# Designing a minibinder for a CarD family transcriptional regulator

The target was a CarD family transcriptional regulator from Eubacteriaceae bacterium.

Target sequence: MYKVGEMVVHPLYGAGIINSITIDNMYELKLDSGRMVMSVPIDSAEQVGLRKVHTSAEINVLLDKIKADSREIDLNWSKRYKDNLEKIKSGKLLLVSQVVTDLIKIDRSKGLSTGEKKMLNNAKKILVSEVACVKELCEKDAEKLIYSIIKTN

Starting binder sequence: MDEDYEEVRRLYEEEVEKYDLFEGLSEEDFRDIYDEAKEGGLSLEEIAEYLIDLVRFQLGVDENGTYARLQ

Modelled complex:
């Protein structure tokens, strides 16, 4: 059970804070730097996929994996979009980071389609918000860090 | 004249209408994404779900915690 003031991660909207707990047993979450307010029943929090932020050590491992990434990007557009949607919906930060990595590499190479831009923006928000939270960076600096470690080739 | 486009738009709007007070994709973005997905070989149902998922990723202000779709 989370406490008021505790930092949590929503699997699709990123890191946020438990702003209050209502009398009808709802968490009131503030997400997206306070731009999003969401109510989640306490009894549903696990099914929704709410979790504590990762530790600093876990985030460092993740950043090392992003830096070392050597996976090939699938050239089949329809297969790639389906895989990316599934990864984002999984709520697993490593899989979300793979979406971010792939789309940034595609953007550097040839640019992104309209749908890919929107997908990157959302996946990046999830990743950047948690990295910023854990590393105690502003989101702009966390974003710069992530872009700097992704290989250019 | 594009019956496939109108069917996808109908499916999309039927779902997005449930997200009270939120603006969906702009008409330009909707058309671009539809064309990209159609050229990419998606079925009409897949295109509609893709468009809906992209909107869900952007929504938040009126969303009350039930929109996390977990696999």
């Amino acid at each position: 059970m989370y406490k008021v003031g505790e930092m949590v991660v929503h699997p699709l909207y990123g890191a946020g804070i438990i702003n209050s707990i209502t009398i009808d047993n709802m968490y009131e979450l503030k997400l997206d730097s306070g731009r999003m307010v969401m109510s989640v029943p306490i009894d549903s929090a696990e099914q929704v996929g709410l979790r504590k932020v990762h530790t600093s050590a876990e985030i460092n491992v993740l950043l090392d994996k992003i830096k070392a990434d050597s996976r090939e990007i699938d050239l089949n557009w329809s297969k790639r979009y389906k895989d990316n949607l599934e990864k984002i919906k999984s709520g697993k930060l490593l899989l979300v980071s793979q979406v971010v990595t792939d789309l940034i590499k595609i953007d550097r190479s040839k640019g992104l389609s309209t749908g890919e831009k929107k997908m990157l923006n959302n996946a990046k928000k999830i990743l950047v918000s948690e990295v910023a939270c854990v590393k105690e960076l502003c989101e702009k600096d966390a974003e710069k860090l992530i872009y700097s470690i992704i290989k250019t080739n | 004249m594009d019956e496939d486009y109108e069917e996808v738009r109908r499916l999309y709007e039927e779902e997005v209408e449930k997200y009270d007070l939120f603006e969906g994709l702009s008409e330009e973005d909707f058309r671009d994404i539809y064309d990209e997905a159609k050229e990419g070989g998606l079925s009409l149902e897949e295109i509609a779900e893709y468009l809906i998922d992209l909107v869900r990723f952007q929504l938040g202000v009126d969303e009350n915690g039930t929109y996390a779709r977990l696999q």

All structures and binding effects described here were predicted by computation, not measured in a laboratory.

## The binder's tail and helix 3

The first mutant combined T66V, L70W and Q71E in the binder's tail, where T66 grazed the target's S39 and the others had no lasting contact. It scored below the starting design, which remained the template. W70 lay against the target's D32, R35 and M36, and E71 against its V37, so added contact alone was evidently not enough.

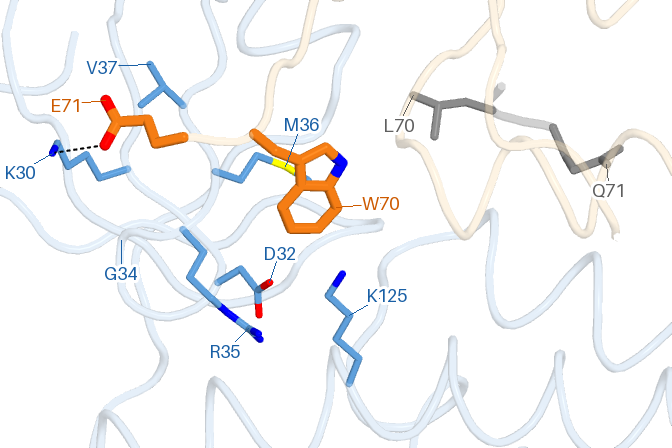
L70W and Q71E near the target's R35, M36 and V37, with old side chains gray (overlaid on the new pose), new ones orange and target residues blue. Each close-up shows one of several predicted models, with close polar atoms joined by dashes; the description keeps to bonds found in a majority of the models.

Next came L54P, E63D and Y67M. Only L54, in helix 3, had held a steady contact, with the target's M119. By the model, this mutant was less likely to bind. P54 lost that contact and the binder shifted, although M67 made a backbone hydrogen bond to the target's S39. Proline disrupts helices, making it the likeliest culprit.

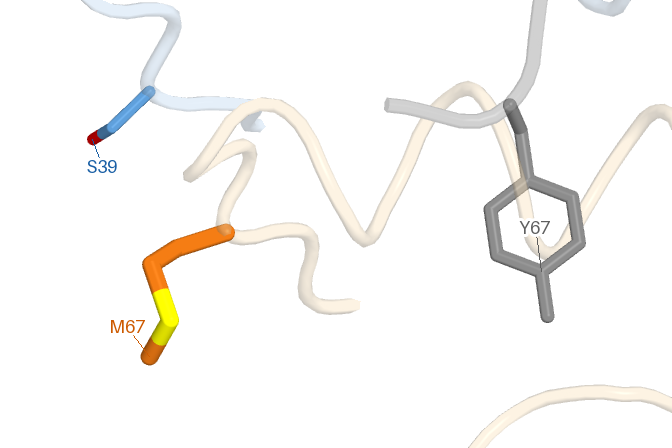
Y67M beside the target's S39, with the old binder overlaid on the new pose.

F57M, G60N and L70P followed. F57 had rested on the target's L85, I88 and N122, while the two loop residues had no regular partner. The mutant scored about level with the template. M57 kept the same neighbors, N60 reached the target's Y13 and P70 its M36, without net benefit.

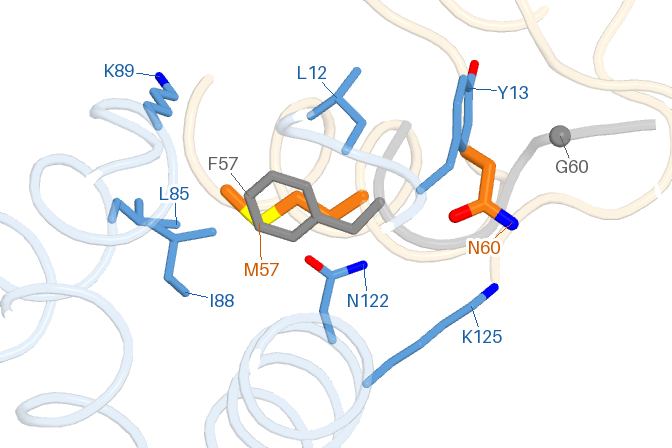
F57M and G60N near the target's Y13, L85, I88 and N122.

F57M was then tried alone at that site, and again the score hardly moved. Methionine covered the same target residues, suggesting that hydrophobic bulk mattered more than an aromatic ring.

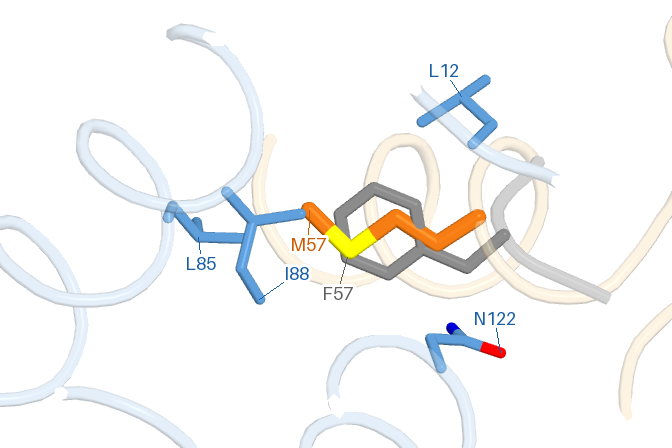
F57M against the target's L85, I88 and N122.

E46D shortened a helix 3 residue that formed a salt bridge with the target's K82. The model found binding about as likely as before. Aspartate preserved the bridge, so either acid apparently had enough reach.

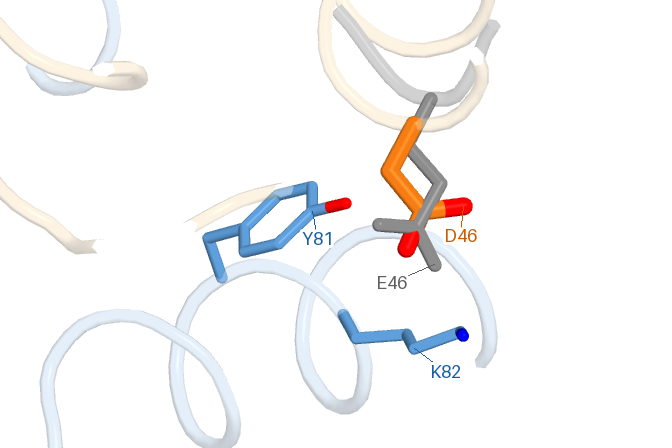
E46D beside the target's Y81 and K82.

Y67R replaced a tail tyrosine that had no stable contact. This mutant scored above the template and took its place. R67 made a backbone hydrogen bond to the target's S39, and the binder's L54 and F57 gained backbone bonds to the target's N122 and Y13, respectively. Methionine had also made the S39 bond, so it did not explain a preference for arginine.

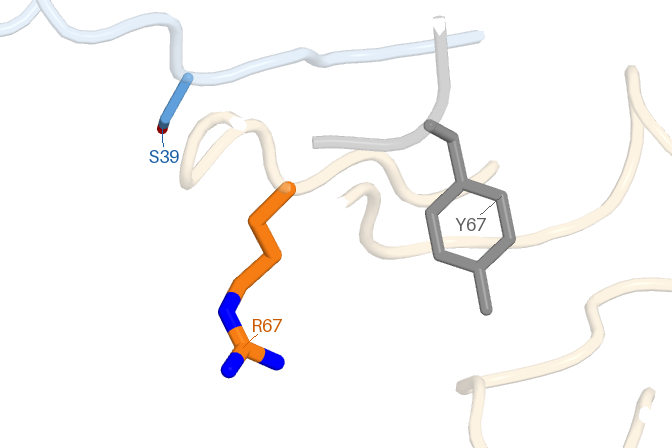
Y67R beside the target's S39, with the old binder overlaid on the new pose.

## Helix 1 and the end of helix 3

Y19L altered a helix 1 residue that stood clear of the target. The mutant scored below the template. L19 made no contact either, but the new backbone bonds from the binder's L54 and F57 disappeared, hinting at an indirect effect on the fold or pose.

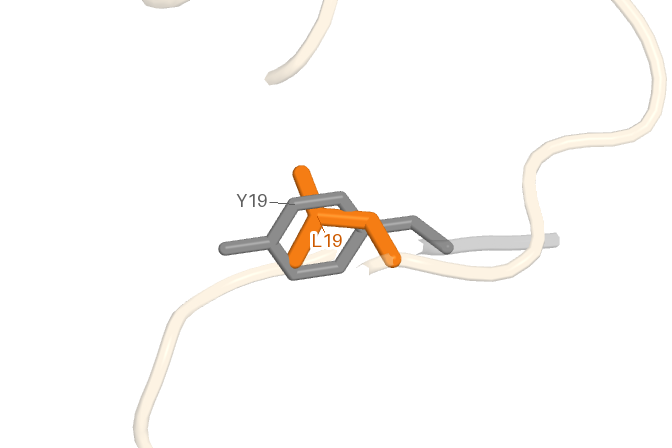
Y19L, with no target residue close enough to be drawn.

Q58E changed a helix 3 glutamine that only brushed the target's N122. By the model, the mutant was more likely to bind, and it became the template. E58 formed a salt bridge with the target's K118. Giving that lysine an acidic partner, with almost no change in size, probably accounted for the gain.

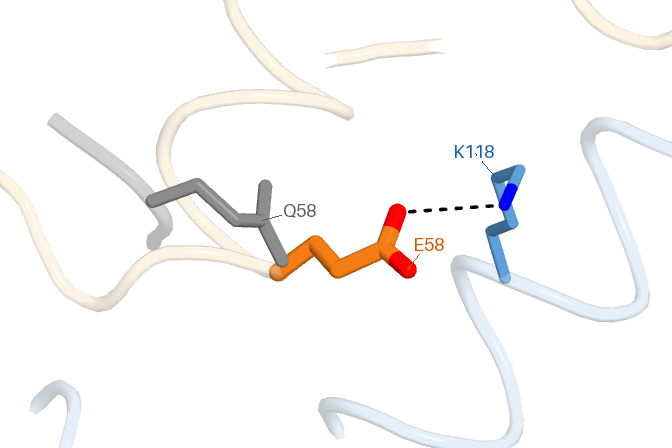
Q58E beside the target's K118, with the old binder overlaid on the new pose.

## Helix 2 and the loop before it

A37L enlarged a helix 2 alanine that sat against the target's W77. The result scored far below the template. L37 touched W77 and Y81 on the target, but the binder's L42 and Y50 came away from W77. Leucine seemed to crowd out its neighbors.

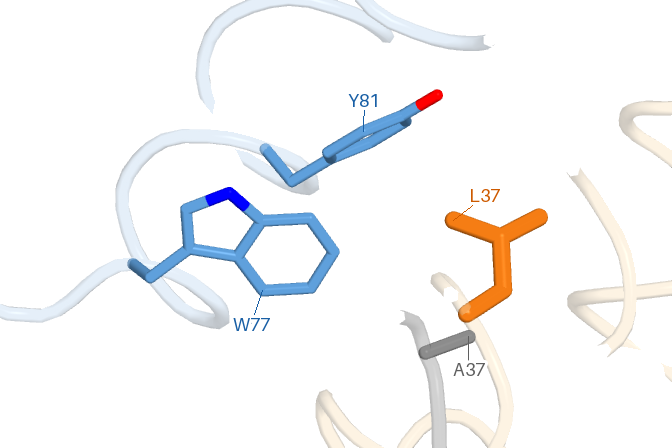
A37L against the target's W77 and Y81.

G40Y put a ring where glycine had skimmed the target's W77 and S78. Binding became much less likely, by the model. Y40 met W77 while the binder's A37 lost it, possibly because there was too little room for both.

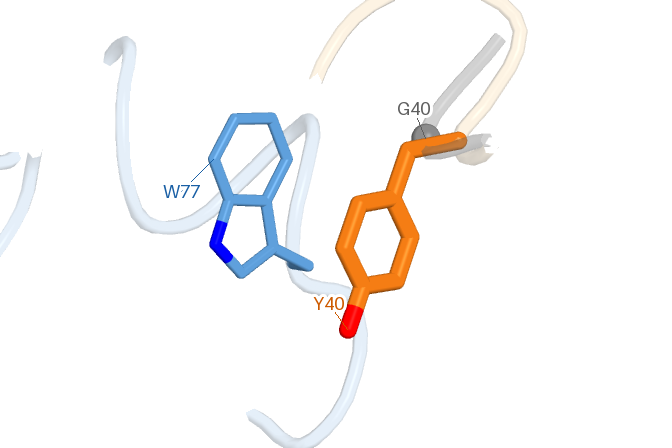
G40Y beside the target's W77.

L25V trimmed a loop leucine that leaned on the target's K118. This mutant scored much like the template, which was retained. Valine scarcely reached the lysine, so that contact probably contributed little.

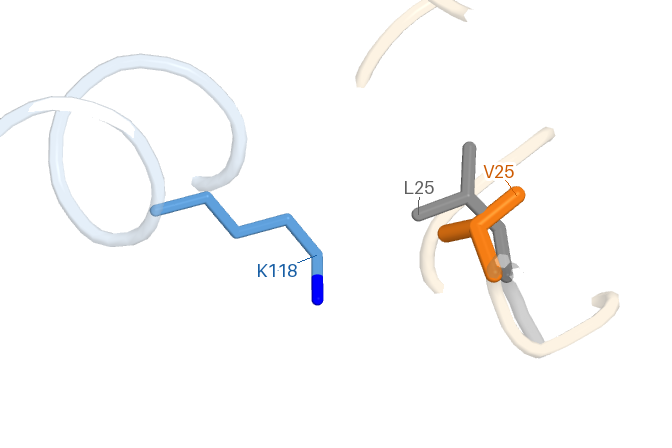
L25V near the target's K118.

## The target's strand and helical face

Q71A shortened the binder's last residue, which by now lay on the target's V37 and shared a backbone hydrogen bond with its R35. The mutant fell far below the template in score. A71 kept the bond but traded V37 for R35 packing, and the binder's A68 lost the target's Y13. The longer side chain may have helped seat the whole tail.

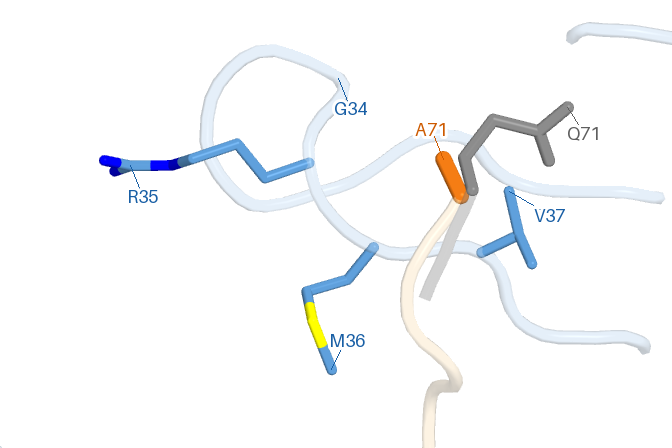
Q71A beside the target's R35, M36 and V37.

E36Q, A37W and F57G were made together. E36 had hydrogen-bonded to the target's S113 and G115 backbone, A37 had touched its W77, and F57 had covered its L85, I88 and N122. The model judged this mutant far less likely to bind and could not place it reliably. Lost charge, crowding and lost hydrophobic bulk could each have contributed.

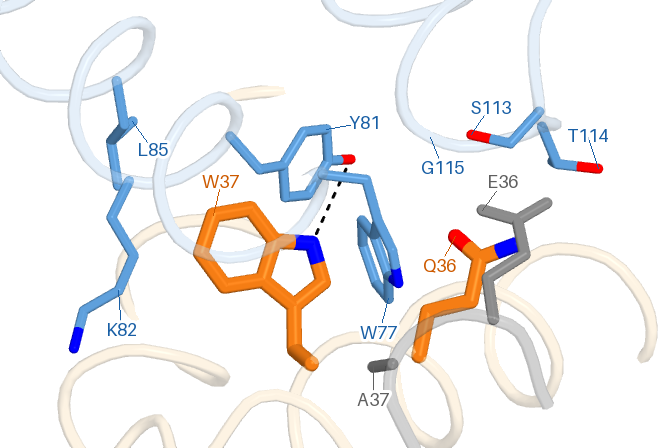
E36Q and A37W near the target's W77, Y81, S113 and G115.

L54D introduced an acid where leucine rested on the target's G115. It scored far below the template, with no dependable binding position. Burying a charge at this close, nonpolar contact was probably too costly.

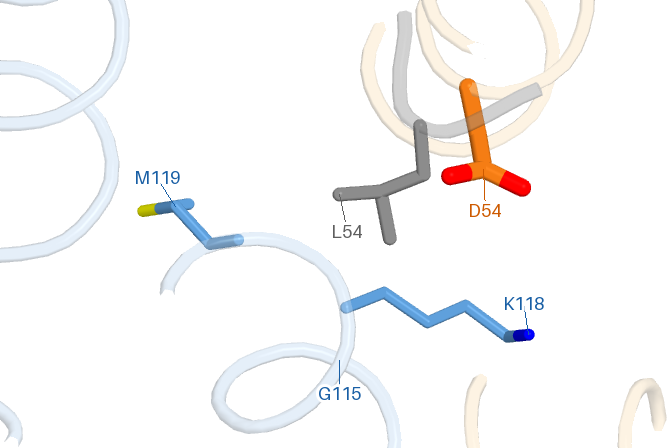
L54D near the target's G115, K118 and M119, with the mutant overlaid on the earlier pose.

R67L replaced the tail arginine, by then only lightly touching the target's Y13 and M38. By the model, the mutant was far less likely to bind. L67 found no steady partner, and the binder's A68 again lost Y13. Arginine perhaps favored a useful tail conformation, though its own contacts explained little.

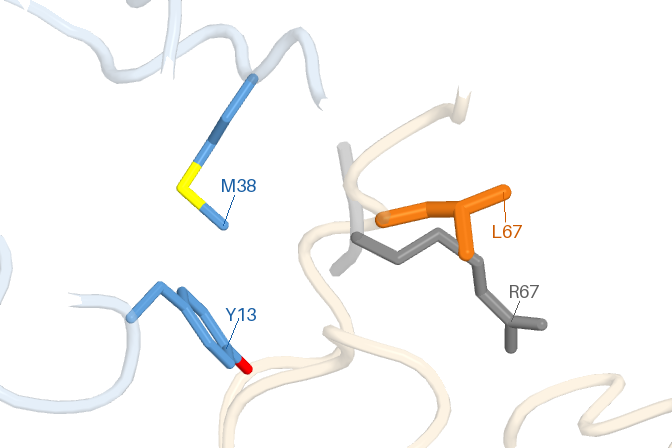
R67L near the target's Y13 and M38.

## Outlying positions and the face of helix 2

Y19L returned with D20N and L51Q, all at binder positions lacking steady target contact. The combination scored above the template and replaced it. The new residues also stayed off the target, but the binder's L54 gained the target's K118, and F57 its L12. The benefit was presumably indirect and belonged to the set, since Y19L alone had scored below an earlier template.

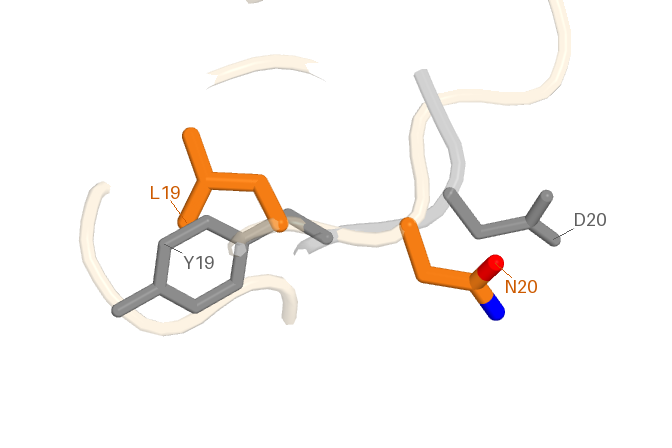
Y19L and D20N, with no target residue close enough to be drawn.

D29A, E36K and R69T came next. D29 had formed a salt bridge with the target's K118, E36 had hydrogen-bonded to its S113 and the backbone of T114 and G115, and R69 had lain along its V37. The mutant scored far below the template. The bridge and those E36 bonds vanished, while T69 kept only a backbone bond to V37. Losing the acids was a plausible cause, although no change was tested alone.

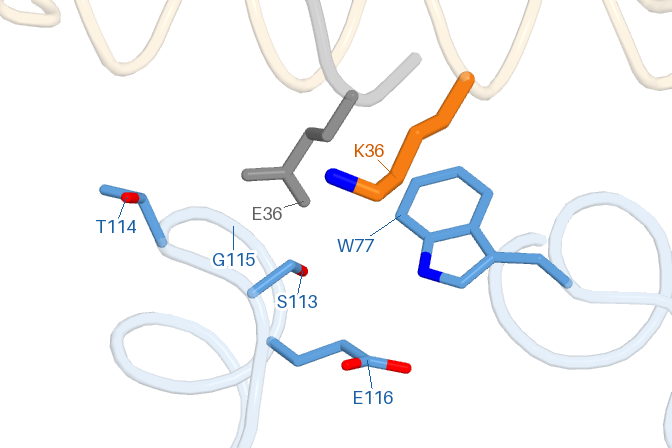
E36K near the target's W77, S113, T114 and G115.

G40Q added a polar side chain at the glycine bordering the target's W77 and S78. The model rated binding far less likely. Like tyrosine, glutamine touched W77 while the binder's A37 lost it. The shared pattern suggested a need for glycine's small size or backbone freedom.

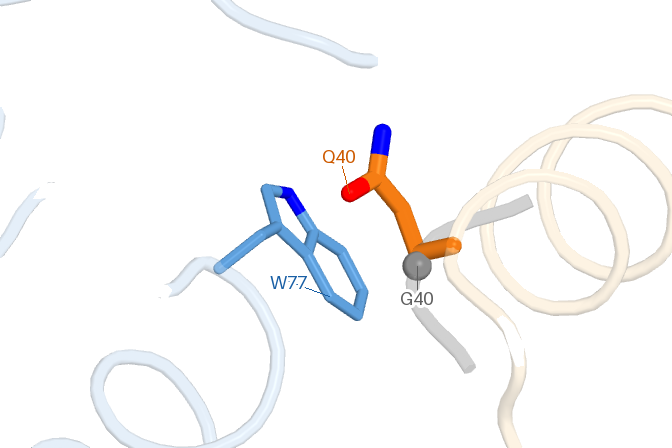
G40Q beside the target's W77.

## The whole interface

The best design carried Y19L, D20N, L51Q, Q58E and Y67R. It scored far above the start, with a confidently predicted interface.

Final binder sequence: MDEDYEEVRRLYEEEVEKLNLFEGLSEEDFRDIYDEAKEGGLSLEEIAEYQIDLVRFELGVDENGTRARLQ

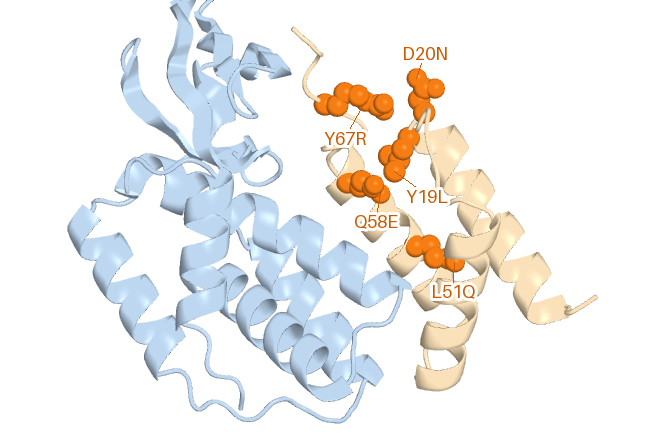
The final complex, with the target pale blue, the binder pale orange and side chains differing from the start as orange spheres.

The predictions favored a hydrophobic center, with the binder's L54 against the target's G115, K118 and M119, and F57 over its L12, L85, I88 and N122. Methionine was tolerated at 57, whereas aspartate, and probably proline, were best avoided at 54. Around the target's W77, small binder residues A37 and G40 were preferred, alongside packing from L42 and Y50.

The favored design met the target's lysines with acids: D29 and E58 for K118, E46 for K82 (aspartate also served), and D53 and E63 for K89. The binder's D32 and E36 supplied hydrogen bonds around the target's S113 to G115.

In the tail, the predictions favored arginine at 67 and glutamine over alanine at 71, with the binder's A68 on the target's Y13 and backbone pairing to its R35 and V37. They disfavored changes that loosened this tail or added bulk beside W77, even when the new side chain made contacts of its own.